Client: Which surface of the target, the phosphocarrier protein FPr from Planctomycetaceae, does this nanobody cover?

Target: MSPIAHMSGTALISRPVKLNLAQGLHIRACSRVVALVGGFDGQMRIRYGNRSADASSMFDLMQLAALPGADLVLEGQGDGAEAVLDALERFFSQTSESAE

Starting nanobody: DVQLVESGGGLVQPGGSLRLSCAASGRISDNTYMGWFRQAPGKEREFVVAINGGGRTYDAVSLEGRFTISRDNAKNTVYLQINSLRPEDTAVYYCASFVLRGGRYLNRPSSYDYWGQGTLVTVSS

Structure prediction before any mutation:
Amino acid sequence: MSPIAHMSGTALISRPVKLNLAQGLHIRACSRVVALVGGFDGQMRIRYGNRSADASSMFDLMQLAALPGADLVLEGQGDGAEAVLDALERFFSQTSESAE
Amino acid sequence: DVQLVESGGGLVQPGGSLRLSCAASGRISDNTYMGWFRQAPGKEREFVVAINGGGRTYDAVSLEGRFTISRDNAKNTVYLQINSLRPEDTAVYYCASFVLRGGRYLNRPSSYDYWGQGTLVTVSS
């Protein structure tokens, strides 16, 4: 709780996640990722091996070409980063991109 | 299983530059994060910079880009370049690392598993 207030938007969080979506990070999944990051004032990135994507960029996300089972790293910076990371982790844990 | 040894500290004049080295021994992987922290007398350890396994770097916003981390994978070494040194930069500088296995804050000392012994940087007033 209080560490975020002390850091004033300087939270730097890395979180490993597995891509469980049955069709991987395809166009509809990328669109959902952009929507989940929408309104976030910090930076959110997704790393797949040596490749990295701005999670607010459809083009970047599509270029990751991540397949089902990919080991991804989510990297968030800024106030509220933890909540966005939680939302992304929940989304990637699903087998289908249909929300909920 | 990782040992970290810092070097390059010393006495410098304000406005000067200094490069610190951190030689790592032991296993380093794509999920190994390396970082630099500093501790001034009477203060808590403070995050300076970090580099992830893919080479992307993160720095403390309060330090306004004066501190740059880089890595030489062939030598298993990270560097801290410190520019435009100020008296308030006087501190013991520590190299630290962790292997990402769960969510971690890159800018918190508690996230780091291995620490060097530190190297002292003194900026004369």

Consultant: Mostly a face made of beta strands. The binder's CDR3 loop runs along target Leu12 to Pro16, while CDR2 lies near target Arg45 and Glu75. Numbering is sequential along each chain, with no antibody scheme. All structures and binding effects here are computed predictions, not laboratory measurements.

Client: What do Gly103His and Leu106Tyr do in the binder's CDR3?

Consultant: This design is expected to be a much weaker binder than the start. Gly103 only grazes the target, but Leu106 packs against target Leu12, Ile13 and Ser14 and forms a backbone hydrogen bond with Leu12. With both enlarged, no reliable pose emerges. Crowding is plausible at either site.

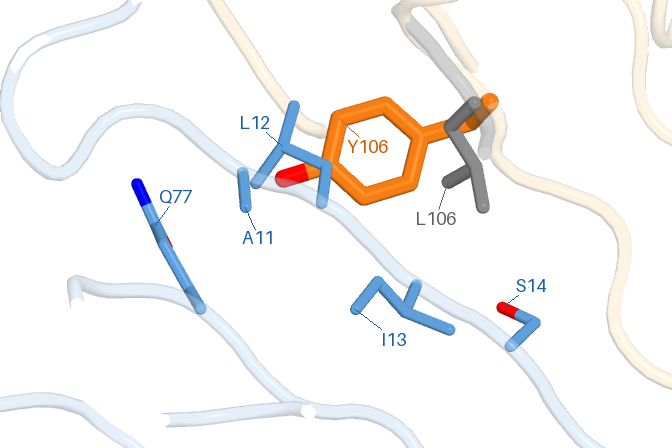
Leu106Tyr overlaid on the earlier pose near target Leu12, Ile13 and Ser14, with the old side chain gray, the new one orange and target residues blue. Here and below, any dashes link polar atoms that lie close in one sampled model; the text counts only contacts that most of the models share.

Client: What about Tyr33Arg in CDR1, with Asn107Ser in CDR3?

Consultant: It is far inferior by the score. Tyr33 packs on and hydrogen-bonds to target Ser14, while Asn107 bonds to the target's Thr10 backbone and rests on Leu12. The new placement is uncertain, and the two replacements cannot be judged separately.

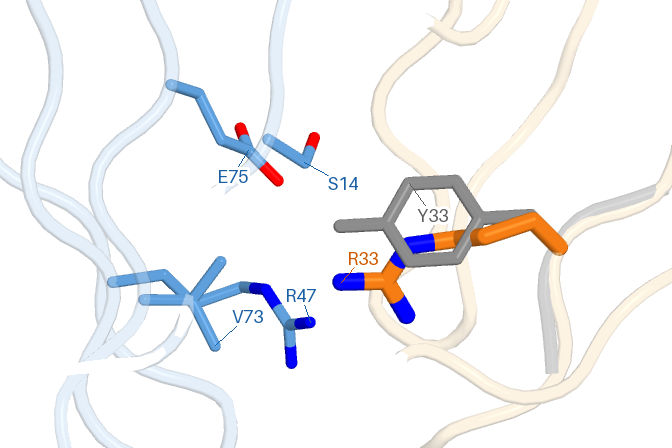
Tyr33Arg overlaid on the earlier pose near target Ser14, Arg47 and Glu75.

Client: And Tyr33Pro with Asn107Asp?

Consultant: Again a much weaker binder is expected, with no dependable pose. Proline lacks tyrosine's aromatic ring and hydroxyl, and aspartate cannot donate a side-chain hydrogen bond as asparagine can. Either loss could matter.

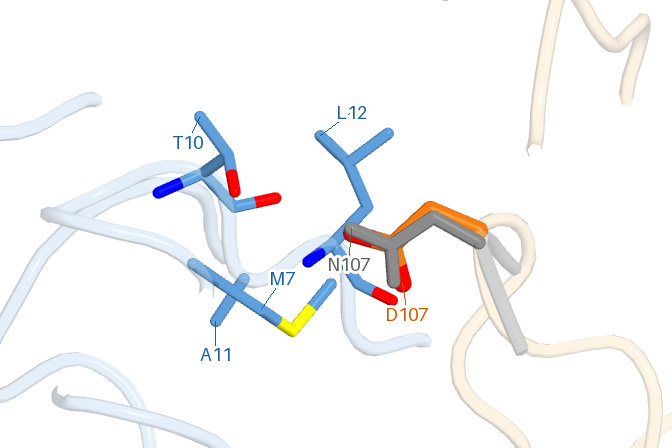
Asn107Asp overlaid on the earlier pose near target Thr10 and Leu12.

Client: How does Tyr105Met with Asn107Leu fare?

Consultant: By the score it is greatly inferior. Tyr105, in CDR3, packs on target Ile13 and hydrogen-bonds to Glu82. Both new side chains are nonpolar, giving up hydrogen-bonding groups, but without a trustworthy pose that explanation is tentative.

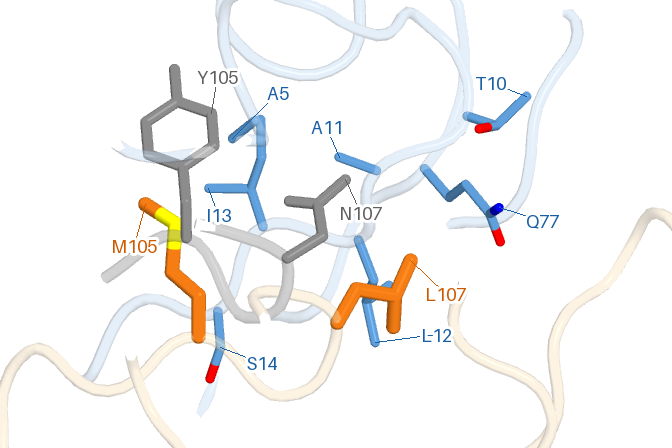
Tyr105Met and Asn107Leu near target Thr10, Leu12 and Ile13.

Client: What does Leu106Phe do alone?

Consultant: It is expected to make a far weaker binder, and the model cannot place it convincingly. Phenylalanine is hydrophobic too, so I infer that leucine's smaller, branched shape better suits target Leu12, Ile13 and Ser14.

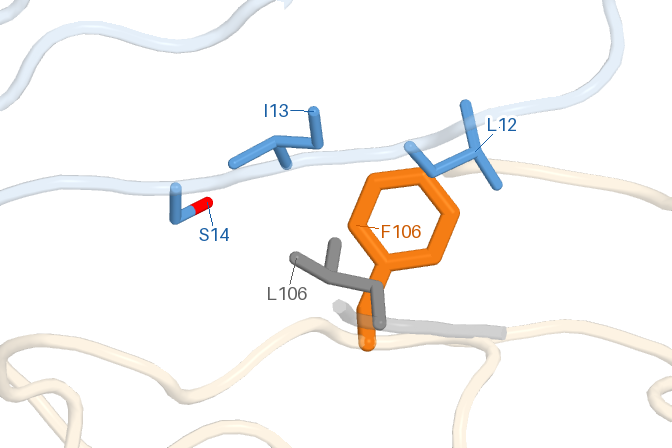
Leu106Phe overlaid on the earlier pose near target Leu12, Ile13 and Ser14.

Client: And Gly102Ser with Arg108Tyr, both in CDR3?

Consultant: That design is far inferior by the score. Gly102 merely brushes target Ser14 and Pro16, and Arg108 brushes Met7, yet the pose becomes unreliable. Such light contacts do not explain the result.

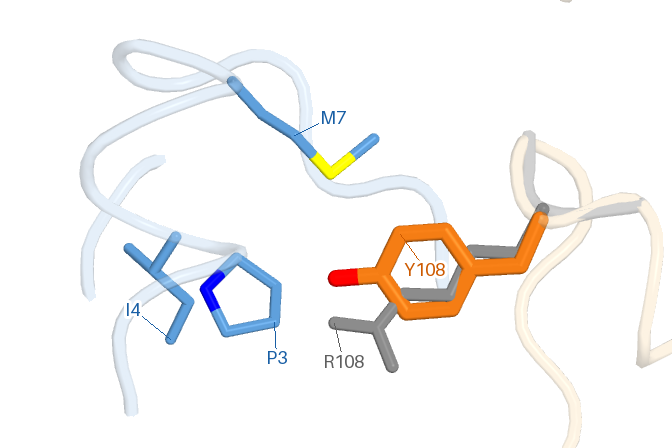
Arg108Tyr overlaid on the earlier pose near target Pro3, Ile4 and Met7.

Client: What happens with Asn52Asp in CDR2?

Consultant: The score is about level. A hydrogen bond to target Glu75 gives way to two negative charges close together, surprisingly without a clear penalty. The starting design remains the current lead.

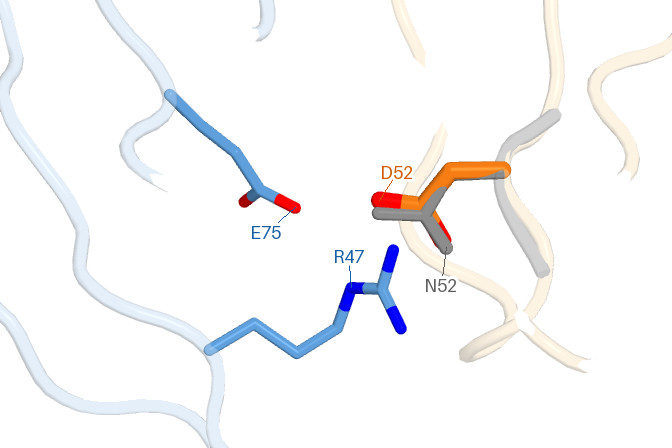
Asn52Asp near target Arg47 and Glu75.

Client: What about Gly54Asp with Tyr58Phe, also in CDR2?

Consultant: This is expected to be a stronger binder, and it becomes the current lead. Asp54 packs against target Arg47, which glycine hardly reached, bringing an acid near a positive charge. Phe58 gives up tyrosine's hydrogen bond to target Glu75 but packs against it and Leu12. Binder Arg56 also gains a salt bridge to Glu75. Neither replacement can take sole credit.

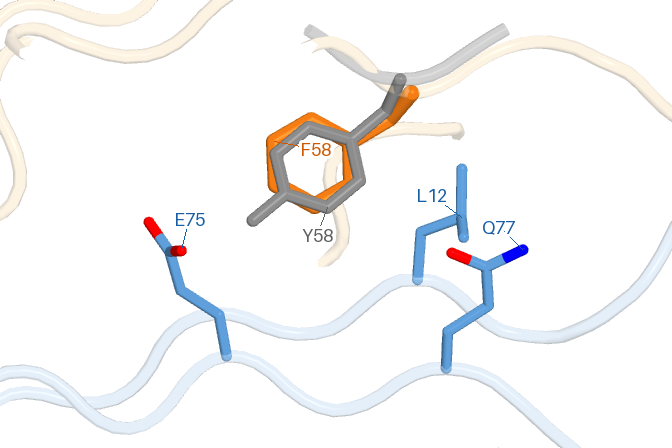
Tyr58Phe near target Leu12, Glu75 and Gln77.

Client: And Arg56Gly on that background?

Consultant: It is superior by the score and takes over as the current lead. Arg56 had that salt bridge and a hydrogen bond to target Gln43, but it lay against the likewise positive Arg45. Glycine makes no lasting contact. Meanwhile target Arg47 gains a salt bridge from Asp54, a hydrogen bond from Tyr33 and packing from Asn52, though binder Leu106 loses some packing. Removing the repulsion probably lets CDR2 settle better.

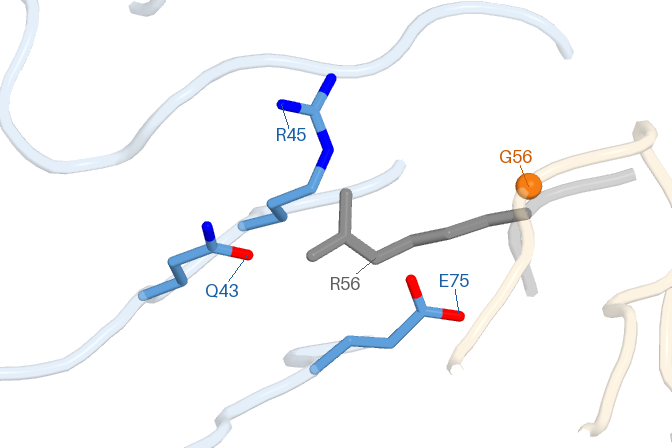
Arg56Gly near target Gln43, Arg45 and Glu75.

Client: How does Tyr33Phe with Gly102Ile compare?

Consultant: Expect a much weaker binder, with no credible pose. In the current lead, Tyr33 hydrogen-bonds to target Ser14, Arg47 and Glu75, and phenylalanine lacks the hydroxyl for that. However, a bulky isoleucine replacing glycine could also disturb CDR3.

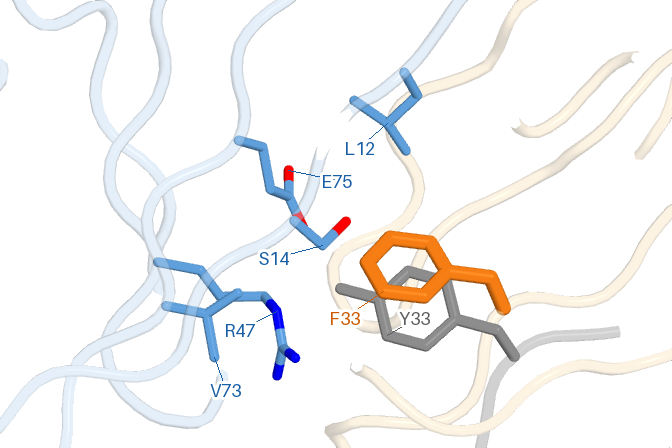
Tyr33Phe near target Ser14, Arg47 and Glu75.

Client: What about Leu106Phe with Arg108Lys?

Consultant: The pair is inferior by the score. Phe106 keeps the backbone bond to target Leu12 and adds packing on Ile13 and Ser14. Lys108, however, loses arginine's hydrogen bond and packing with target His6, and binder Phe58 comes away from Glu75. Extra contact at one position need not improve the whole.

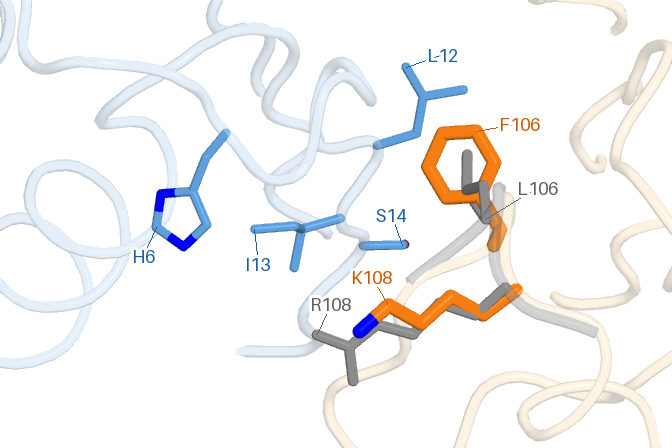
Leu106Phe and Arg108Lys near target His6, Leu12, Ile13 and Ser14.

Client: And Gly103Leu with Arg104Gln?

Consultant: Predicted binding is essentially unchanged, so the current lead stays. Leu103 adds packing on target Ile13 and Arg15, and binder Leu100 and Leu106 gain contacts, while Arg108 loses its packing on target His6. Gln104 retains the bond to target Ser14, understandably, since it runs between backbones.

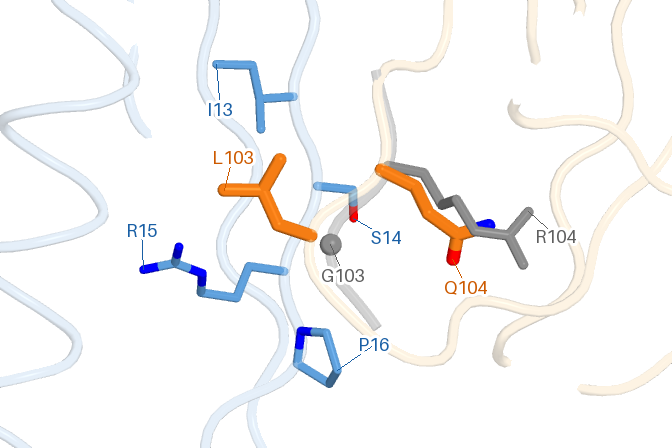
Gly103Leu and Arg104Gln near target Ile13, Ser14 and Arg15.

Client: What do Gly103Asn and Tyr105Gln give?

Consultant: A design that is expected to be a stronger binder, and is now the current lead. Asn103 packs on and hydrogen-bonds to target Arg15, a good partner for a neutral amide. Gln105 only skims the target, giving up tyrosine's packing on Ile13 and bond to Glu82. In CDR2, the Thr57 backbone gains bonds to target Arg45 and Gln77. The benefit could come from either replacement or both.

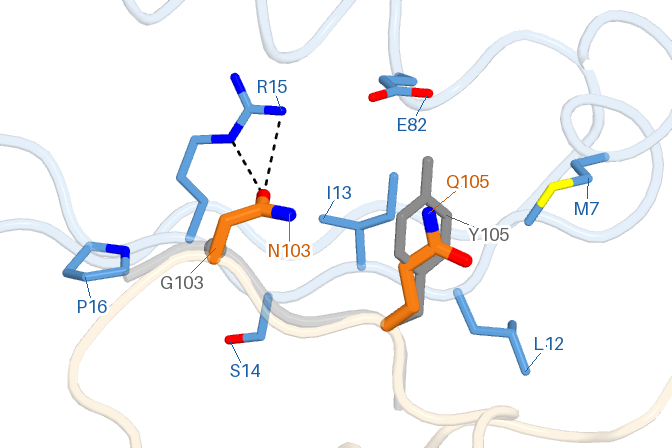
Gly103Asn and Tyr105Gln near target Ile13, Arg15 and Glu82.

Client: How about Gly53Pro in CDR2, with Asn103Arg?

Consultant: It is much inferior by the score, and its pose is uncertain. Proline restricts the backbone where glycine lightly touched target Arg47, while arginine replaces the amide bonded to target Arg15. This design alone cannot separate the effects.

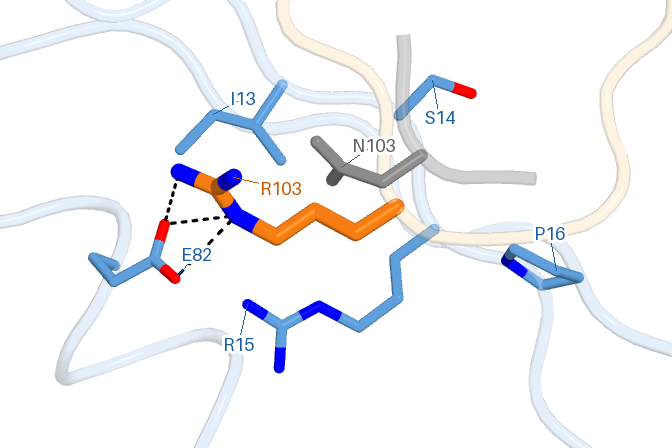
Asn103Arg near target Ile13, Arg15 and Glu82.

Client: And Asn52Asp with Gly102Ser?

Consultant: The score hardly moves, and the current lead is kept. Asp52 gains a salt bridge to target Arg47 but trades its hydrogen bond with Glu75 for a like-charge encounter, so the effects may cancel. Ser102, like glycine, just grazes target Ser14 and Pro16.

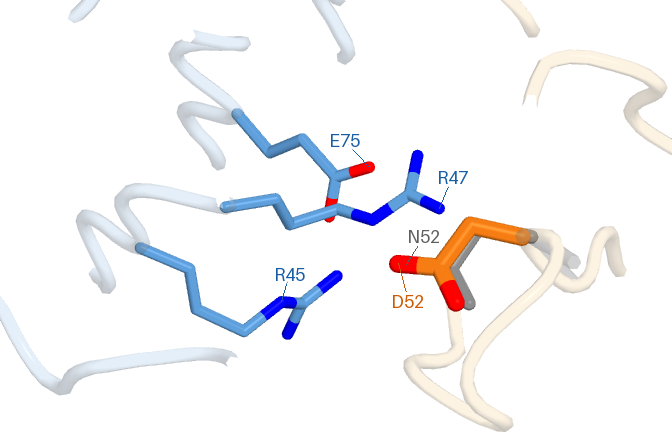
Asn52Asp near target Arg45, Arg47 and Glu75.

Client: What happens with Gly56Asn and Leu106Phe?

Consultant: A far weaker binder is expected. Asn56 scarcely reaches target Arg45 and Ser52, and Phe106 has the same partners as leucine. Elsewhere, binder Tyr33 and Asn52 lose packing on target Glu75, and Asn52 on Arg47, despite gains by Asp54 and Gln105. Phenylalanine's earlier result alone makes it a suspect, without clearing Asn56.

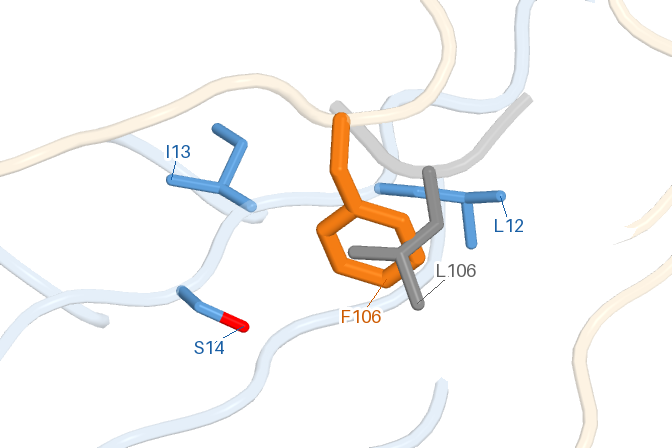
Leu106Phe near target Leu12, Ile13 and Ser14.

Client: And Tyr33Lys with Gly56Glu?

Consultant: By the score this is far inferior, and it finds no reliable placement. Lysine near target Glu75 and glutamate near Arg45 sound complementary. But lysine would also approach target Arg47, and it may be unable to replace tyrosine's ring and hydrogen bonds.

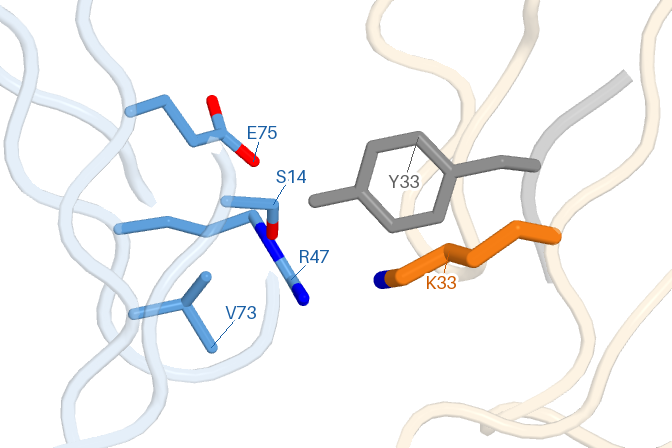
Tyr33Lys near target Ser14, Arg47 and Glu75.

Client: What does Asn103Arg do by itself?

Consultant: It is expected to be a much weaker binder. Arg103 packs on target Ile13 and Arg15 and forms a salt bridge with Glu82, but loses the hydrogen bond to Arg15 and sets a positive charge beside it. That loss and repulsion apparently outweigh the gains.

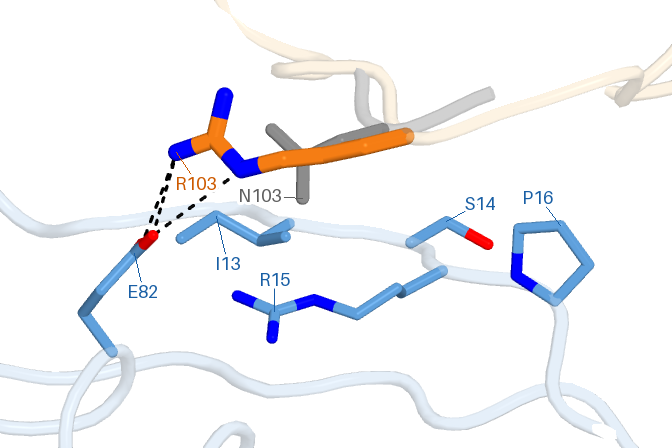
Asn103Arg near target Ile13, Arg15 and Glu82.

Client: And Gly53Pro by itself?

Consultant: It is inferior by the score, though less severely than Asn103Arg. Proline packs on target Arg47, but the backbone of binder Asp30, in CDR1, loses its hydrogen bond to that residue. Glycine's flexibility or small size may allow that arrangement.

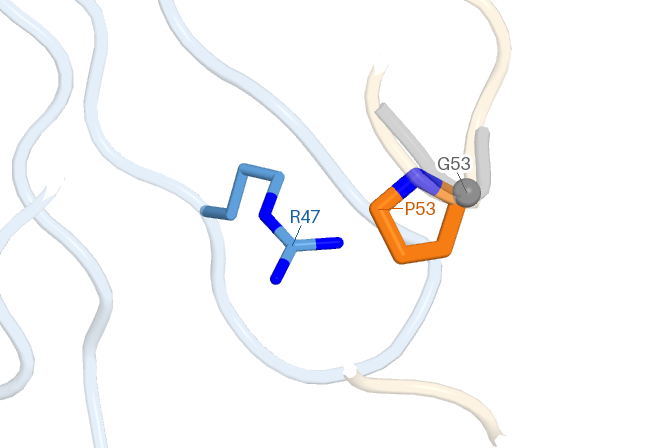
Gly53Pro near target Arg47.

Client: Which design is best overall?

Consultant: The current lead, carrying Gly54Asp, Arg56Gly, Tyr58Phe, Gly103Asn and Tyr105Gln. It is expected to be a much stronger binder than the start, and its interface is confidently predicted.

Final nanobody: DVQLVESGGGLVQPGGSLRLSCAASGRISDNTYMGWFRQAPGKEREFVVAINGDGGTFDAVSLEGRFTISRDNAKNTVYLQINSLRPEDTAVYYCASFVLRGNRQLNRPSSYDYWGQGTLVTVSS

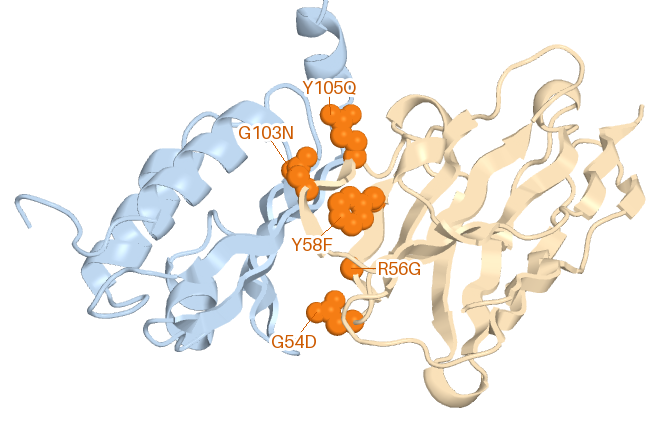
The final complex, with the target pale blue, the binder pale orange and side chains differing from the start as orange spheres.

Client: So what does this target want from a binder?

Consultant: The predictions favor a CDR3 that pairs with the target's strand through the backbones of binder positions 104 and 106. Hydrophobic side chains cover the nearby surface: Leu100 on target Ser14, Pro16 and Val73, and Phe47, Phe58 and Leu106 around target Leu12. Leucine is preferred at 106, where every design with an aromatic ring fares worse.

On the polar side, they favor Tyr33 linking target Ser14, Arg47 and Glu75, an acidic residue at 54 facing Arg47, and a neutral amide at 103 facing Arg15, with the latter two arriving alongside other replacements. Position 52 accepts asparagine or aspartate, while glycine suits 53 and 56. Replacing Tyr33 or Asn107 looks risky, although the evidence comes only from paired replacements. Avoid proline at 53, and avoid arginine at 56 or 103, where it meets a target arginine and scores worse despite forming a salt bridge.